The target is large ribosomal subunit protein uL24 from Chloroflexota.

Target sequence: MKVKIKKGDTVEIIAGNDKGYRGQVQQVIRKKRKDGSYDPNRVYVIVSGANMVIKHQRATPNVRTQTGRIEREAPIHISNVMLVGTDGRPTRAGYQVASNGEKIRIDRRTGEPLPSPGESA

Starting binder: GSMEFYAQVIPSKKNPNLLEVAVYLVEGDKFTMILFIGNIPADLSEEEVRAIIAEDLRLWLEAQGKKNIEIEFDDDGDLIVEYED

Here is the predicted structure of the unmutated complex.
Amino acid sequence: MKVKIKKGDTVEIIAGNDKGYRGQVQQVIRKKRKDGSYDPNRVYVIVSGANMVIKHQRATPNVRTQTGRIEREAPIHISNVMLVGTDGRPTRAGYQVASNGEKIRIDRRTGEPLPSPGESA
Amino acid sequence: GSMEFYAQVIPSKKNPNLLEVAVYLVEGDKFTMILFIGNIPADLSEEEVRAIIAEDLRLWLEAQGKKNIEIEFDDDGDLIVEYED
Repeated sequence: MKVKIKKGDTVEIIAGNDKGYRGQVQQVIRKKRKDGSYDPNRVYVIVSGANMVIKHQRATPNVRTQTGRIEREAPIHISNVMLVGTDGRPTRAGYQVASNGEKIRIDRRTGEPLPSPGESA
Repeated sequence: GSMEFYAQVIPSKKNPNLLEVAVYLVEGDKFTMILFIGNIPADLSEEEVRAIIAEDLRLWLEAQGKKNIEIEFDDDGDLIVEYED
């Protein structure tokens, strides 16, 4: 299974409380089925600054446990984000074989190559 | 048991010599953070970090009333949790 959104990509949130927010993908999470194969319906992303959750953590016997108000980005299902294309608009990715035989990601709306991960569109 | 978990191990933004772990309860596509473990030395082995996660998750499960708790990590680092209600 090939996931078209990669760490470092700029994405836009398209559903939920953060709809319209743009941020960089910090992590891609792929869950497995019981047989050990990856489940294409269980793919999530961590987006910097998006889907912030708050945990009010109480003291525990473990001295390493941080107490108080913890705020961190929670996973977002991949269906709720879109890549930001080279023209600054949300898009979907495709692949095209370059003249040197390499597969490159293509903005499906414009036909142009998508930026490398970590580069702003 | 029927509960599914996900442990996210991340470098500390405050101190590159430390790791942090967020443990989530997973219900379908919903992730609810149940534990946050900070101040983990980054030079610990993978096995040592996993032991810390398992111990804290065991304590959380015991607080939920669960018994006969078994916690393992598979080859890809995914949590496998068994228990009795």

Every structure here is modelled, and every verdict on binding is a prediction drawn from the modelled interface, not a measurement.

Binder residue G28 grazes the target's R42 and Y44, F31 packs on target Y44 and P75, and F36 lies against target Q66, I70 and R72, with a backbone hydrogen bond to Q57. Do G28V, F31W and F36Y together improve binding, or are they a liability?

Prediction: They're a liability. W31 also reaches target I29 and K31, and Y36 trades its Q57 bond for one to Q66, but binder D29 loses its hold on target Y44. Added bulk may disturb that loop, so the starting design remains the running best.

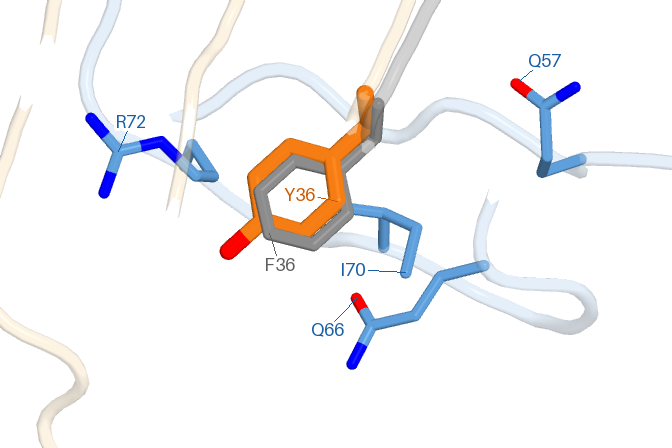
F36Y beside target Q57, Q66, I70 and R72, with the old side chain gray, the new one orange and the target's residues blue. In every panel, a dashed line is a polar contact in that particular model; the text goes by what most predictions agree on, which may be fewer bonds.

Binder Q8 only brushes the target's Q27, I46 and E73. Does Q8Y leave binding better or worse than the running best?

Prediction: Better. Y8 packs on target Q27 and I46, probably because a broad ring covers nonpolar surface that glutamine hardly reaches. Q8Y is carried forward.

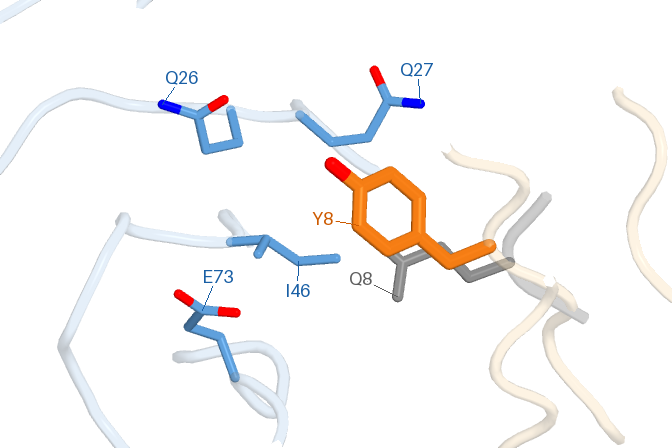
Q8Y with target Q26, Q27, I46 and E73.

Binder Y8 rests on target Q27 and I46, while D56 packs on and hydrogen-bonds to target N62, which L59 grazes. Do Y8F, D56E and L59K leave binding unchanged?

Prediction: Yes, about unchanged. F8 keeps the ring contacts, E56 keeps the hydrogen bond without the packing, and K59 stays peripheral. Opposing effects could be cancelling, and none of these edits is kept.

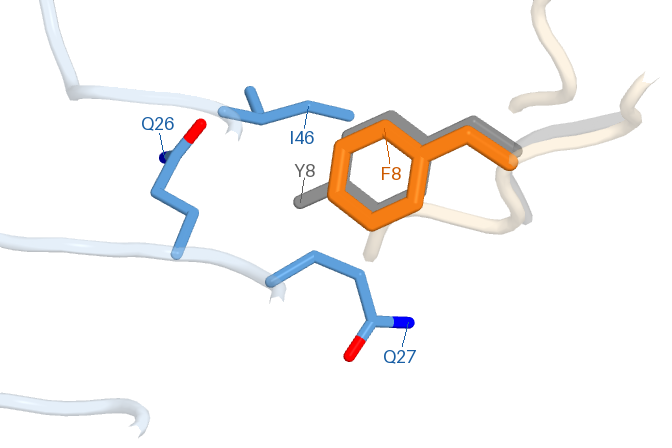
Y8F near target Q26, Q27 and I46.

Binder Y6 packs on the target's I29. Does Y6N improve binding, or is it a liability?

Prediction: It's a serious liability. N6 still meets I29, so the contacts alone don't explain the drop. A small polar amide may cover that hydrophobic side chain much less well than a ring.

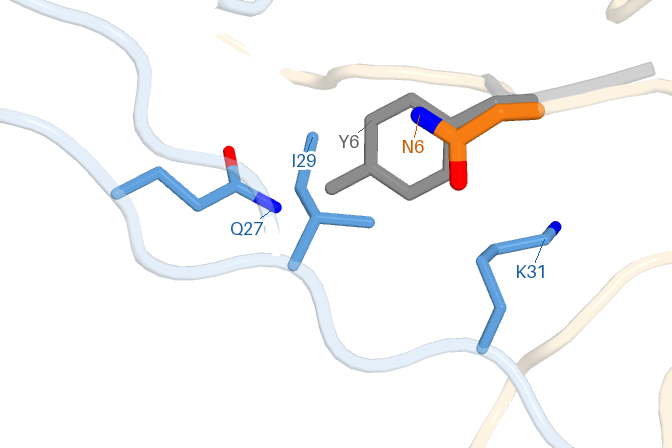
Y6N with target Q27, I29 and K31.

Binder M33 sits among target V53, K55, I70 and R72, while I37 skims target R64 and I52 packs on it. Is binding better or worse with M33E, I37E and I52E?

Prediction: Much worse. E33 and E52 form salt bridges with target R72 and R64 respectively, but position 33 loses its packing, and binder F36 loses its bond to target Q57. The new charges probably cannot repay the lost hydrophobic burial, though no single edit can be blamed.

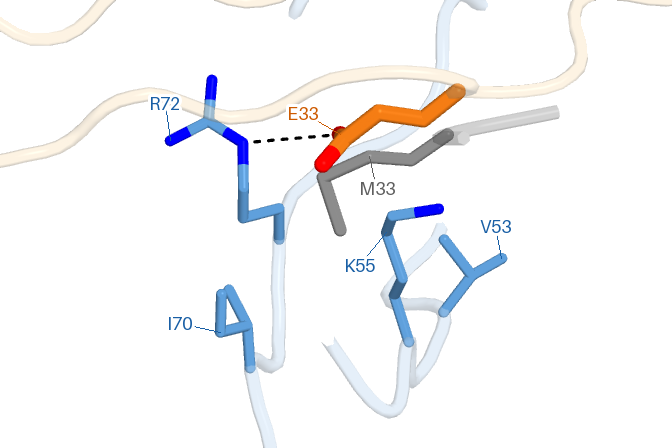
M33E amid target V53, K55, I70 and R72.

Binder Y24 hydrogen-bonds to the backbone of target E73 and packs on A74 and P75. Does Y24I leave binding unchanged?

Prediction: No, binding goes down. I24 keeps the packing and adds target V53, but has no hydroxyl for the backbone bond, a likely cost. Elsewhere contacts shift, and the binder loses its E4 salt bridge to target K31 and its D29 bond to target Y44.

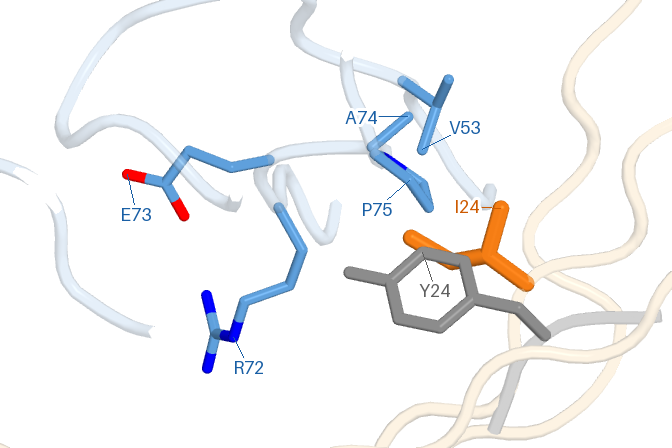
Y24I beside target V53, R72, E73, A74 and P75.

Binder E4 forms salt bridges with target K31 and R42, F31 packs on target Y44 and P75, and E55 hardly meets target N62. Do E4Q, F31Q and E55D help binding or hurt it?

Prediction: They hurt it badly. The candidate cannot be placed on the target with confidence, so its contacts are unknown. Removing both a paired charge and a well-packed ring is a plausible cause.

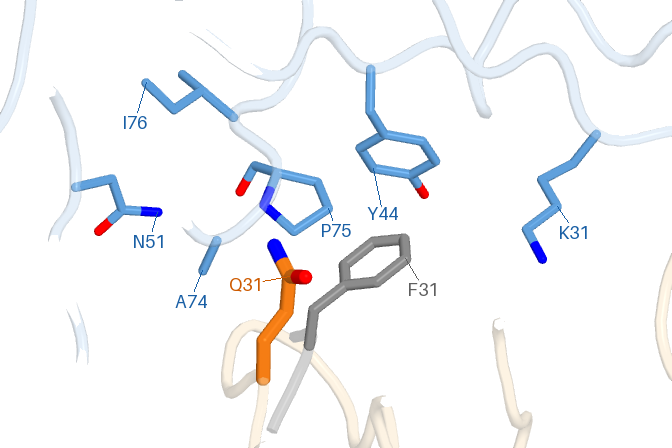
F31Q, laid onto the earlier design's pose, with target K31, Y44, N51, A74, P75 and I76.

Binder Y8 packs on target Q27 and I46, D78 grazes target R30 and K31, and I80 has no lasting contact. Do Y8F, D78N and I80D leave binding better or worse than the running best?

Prediction: Far worse. F8 shifts to target I29, I46 and P75, and N78 bonds to the target's R30 backbone, but binder E4 and D29 lose target K31 and Y44 respectively. D80 stays off the interface, where its charge might unsettle the binder's own fold.

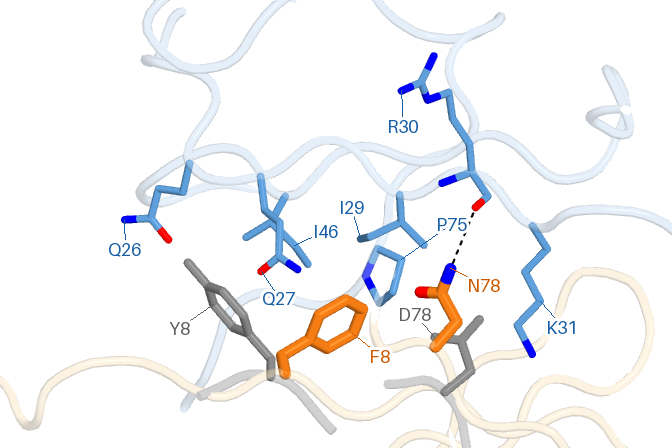
Y8F and D78N with target Q26, Q27, I29, R30, K31, I46 and P75.

Binder Y8 still lies against target Q27 and I46. Does Y8F alone leave binding unchanged?

Prediction: Yes, essentially unchanged. F8 holds both contacts and adds target Q26, suggesting that the ring matters more than the hydroxyl. This points to D78N or I80D in the previous candidate's decline. The running best keeps Y8.

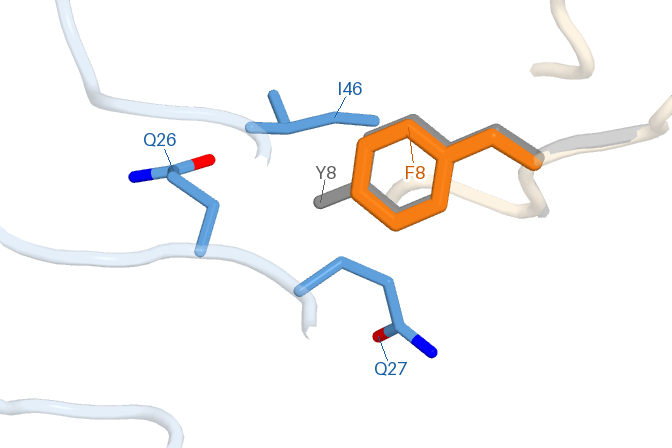
Y8F against target Q26, Q27 and I46.

Binder E4 pairs with target K31 and R42, E20 pairs with target R72, and F36 packs on target Q66, I70 and R72. Do E4D, E20I and F36Y improve binding, or are they a liability?

Prediction: Neither; they're neutral. D4 retains both salt bridges, and Y36 keeps the ring's contacts. I20 gives up its salt bridge, perhaps offset by a new one between binder D78 and target K32. These edits are not kept.

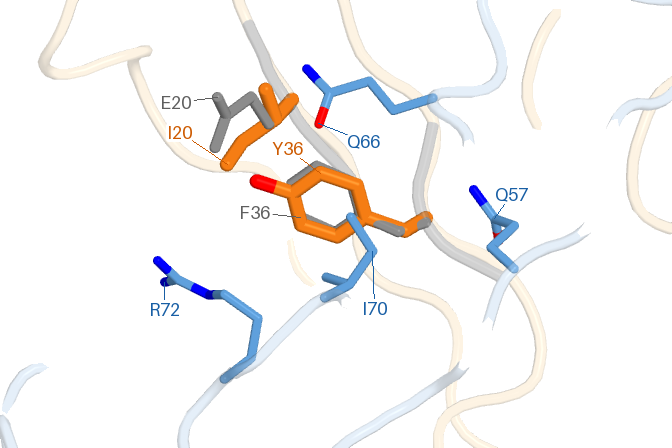
F36Y and E20I with target Q57, Q66, I70 and R72.

Binder F31 packs on the target's Y44 and P75. Is binding better or worse with F31L?

Prediction: Far worse. No reliable bound arrangement emerges. Leucine is still hydrophobic, so the site probably needs a flat aromatic face against the tyrosine and proline rings.

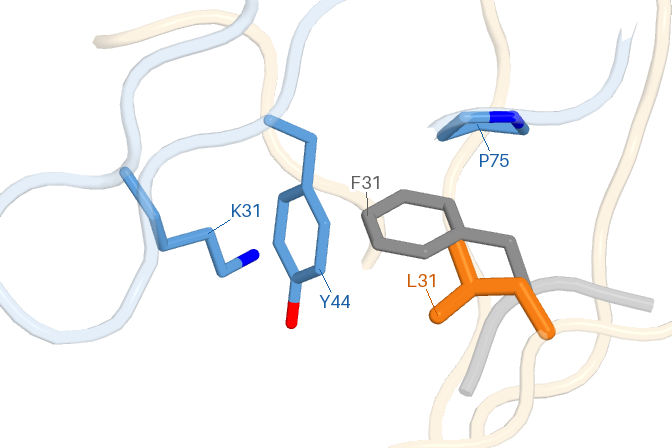
F31L near target K31, Y44 and P75.

Binder D56 packs on and hydrogen-bonds to the target's N62. Does D56E alone leave binding unchanged?

Prediction: No, binding goes up. E56 keeps both contacts and also bonds to target T65, probably thanks to its extra reach. That bond is absent when the edit comes with Y8F and L59K, which may explain that neutral result. D56E joins the running best.

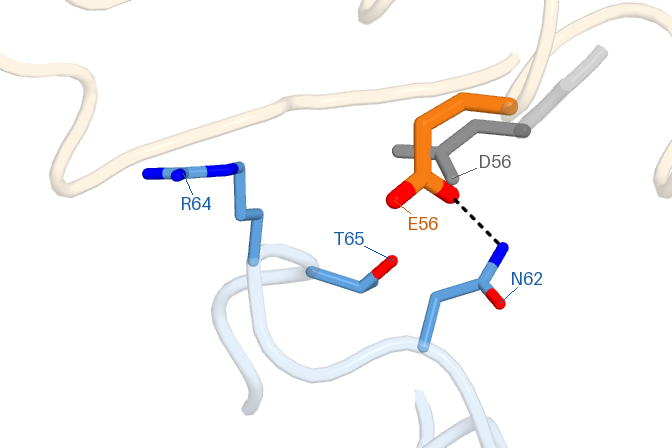
D56E with target N62, R64 and T65.

Binder E20 forms a salt bridge with target R72, I34 has a backbone hydrogen bond to target K55, and L59 packs on target N62. Do E20N, I34V and L59F improve binding, or are they a liability?

Prediction: They're a liability. V34 and F59 preserve their contacts, while N20 loses R72. That salt bridge is also missing in a neutral candidate, so other losses may contribute, such as binder M33 leaving target K55 and binder D74 leaving target K32.

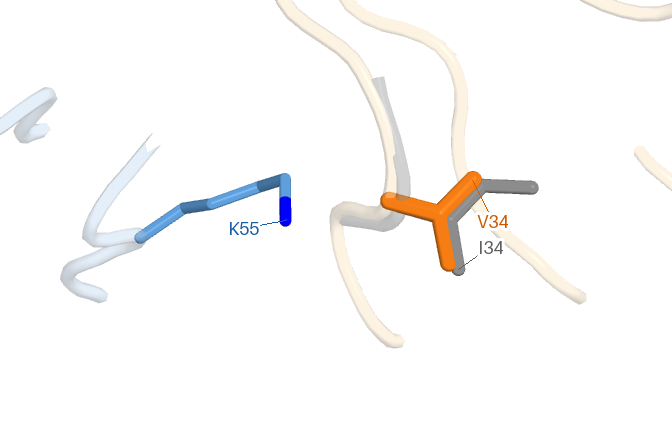
I34V beside target K55.

Binder M33 packs on target K55, I70 and R72, I37 brushes target R64, and L59 rests on target N62. Do M33E, I37D and L59Q leave binding better or worse than the running best?

Prediction: Much worse. The model finds no trustworthy placement. Both candidates with acids at binder positions 33 and 37 fare very poorly, suggesting that this strand needs its nonpolar side chains despite the target's nearby positive charges.

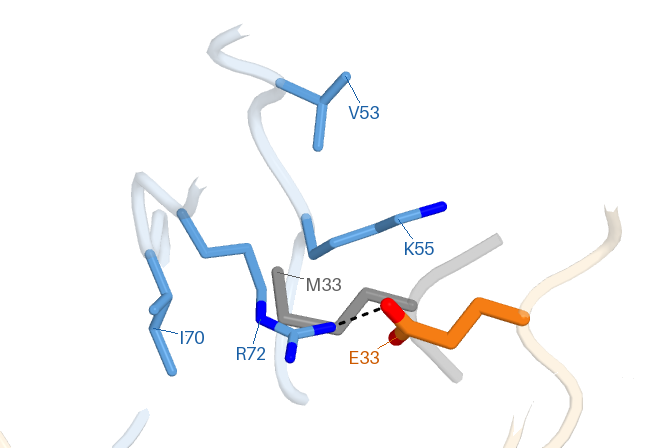
M33E with target V53, K55, I70 and R72.

Binder F31 packs on target Y44 and P75, F36 packs on target Q66, I70 and R72, and D74 pairs with target K32. Do F31W, F36Y and D74S leave binding unchanged?

Prediction: No, binding goes down. W31 spreads onto target I29 and K31, and Y36 gains a hydrogen bond to R72, but binder positions 74 and 76 both lose their salt bridges to K32. That loss may matter, as may tryptophan's bulk, since both F31W candidates decline.

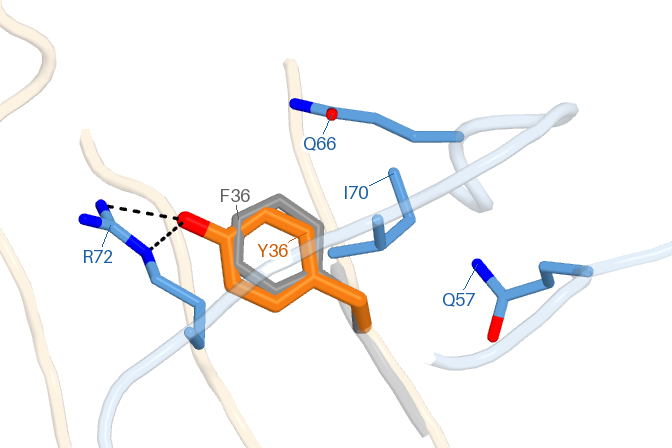
F36Y among target Q57, Q66, I70 and R72.

Binder E56 hydrogen-bonds to target N62 and T65, D76 pairs with target K32, and D78 grazes target R30 and K32. Do E56H, D76E and D78W improve binding, or are they a liability?

Prediction: They improve binding. H56 gives up T65 but keeps N62 and packs on target R64. E76 packs on K32 and bonds to target Y38, while binder D75 takes over the K32 salt bridge. W78 lies across target I29, K31, R42 and Y44 and bonds to the R30 backbone. The broader packing is a likely reason, though no edit is isolated. All three are kept.

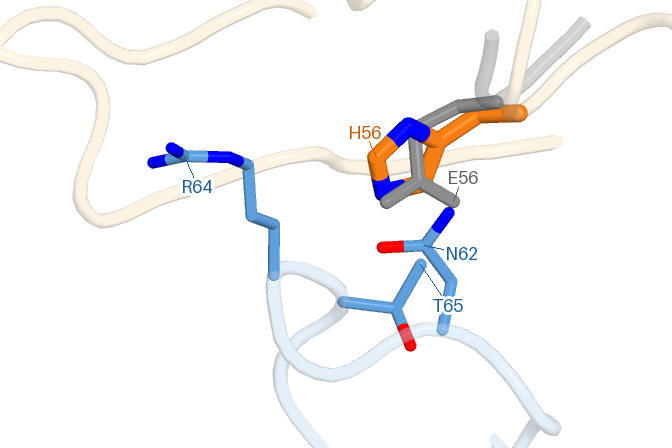
E56H with target N62, R64 and T65.

The best design overall carries Q8Y, D56H, D76E and D78W. It has a confidently modelled interface and is predicted to bind far better than the start.

Final binder: GSMEFYAYVIPSKKNPNLLEVAVYLVEGDKFTMILFIGNIPADLSEEEVRAIIAEHLRLWLEAQGKKNIEIEFDDEGWLIVEYED

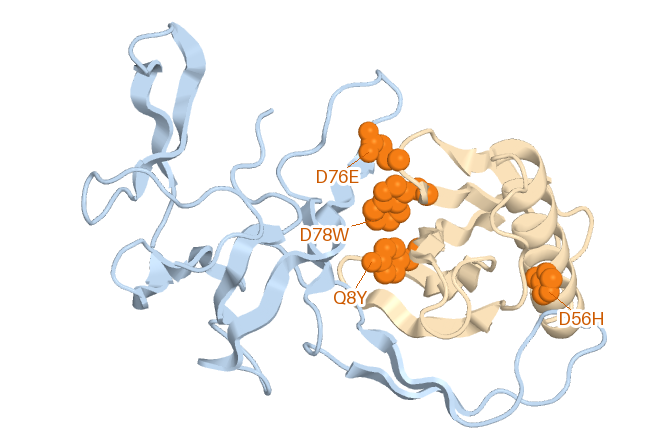
The final complex, with the target pale blue, the binder pale orange and the side chains that differ from the start as orange spheres.

What does this target want from a binder?

The predictions favor aromatic rings along the binder's strands: Y6 on target I29, tyrosine or phenylalanine at 8 on target Q27 and I46, Y24 bonding to the target's E73 backbone, and F31 on target Y44 and P75. The best design adds W78 across target I29 and Y44, and keeps nonpolar M33 and F36 against target I70 and R72.

Around this core, they favor an acid at binder position 4 for target K31 and R42, acids in the loop facing target K32, and a polar side chain longer than aspartate at 56 for target N62.

They disfavor replacing the binder's rings at 6, 24 and 31 with smaller side chains. On evidence from combined edits only, they also disfavor tryptophan at 31 and acids at 33, 37 or 80. Even on this positively charged surface, new salt bridges appear to be a poor trade for hydrophobic packing.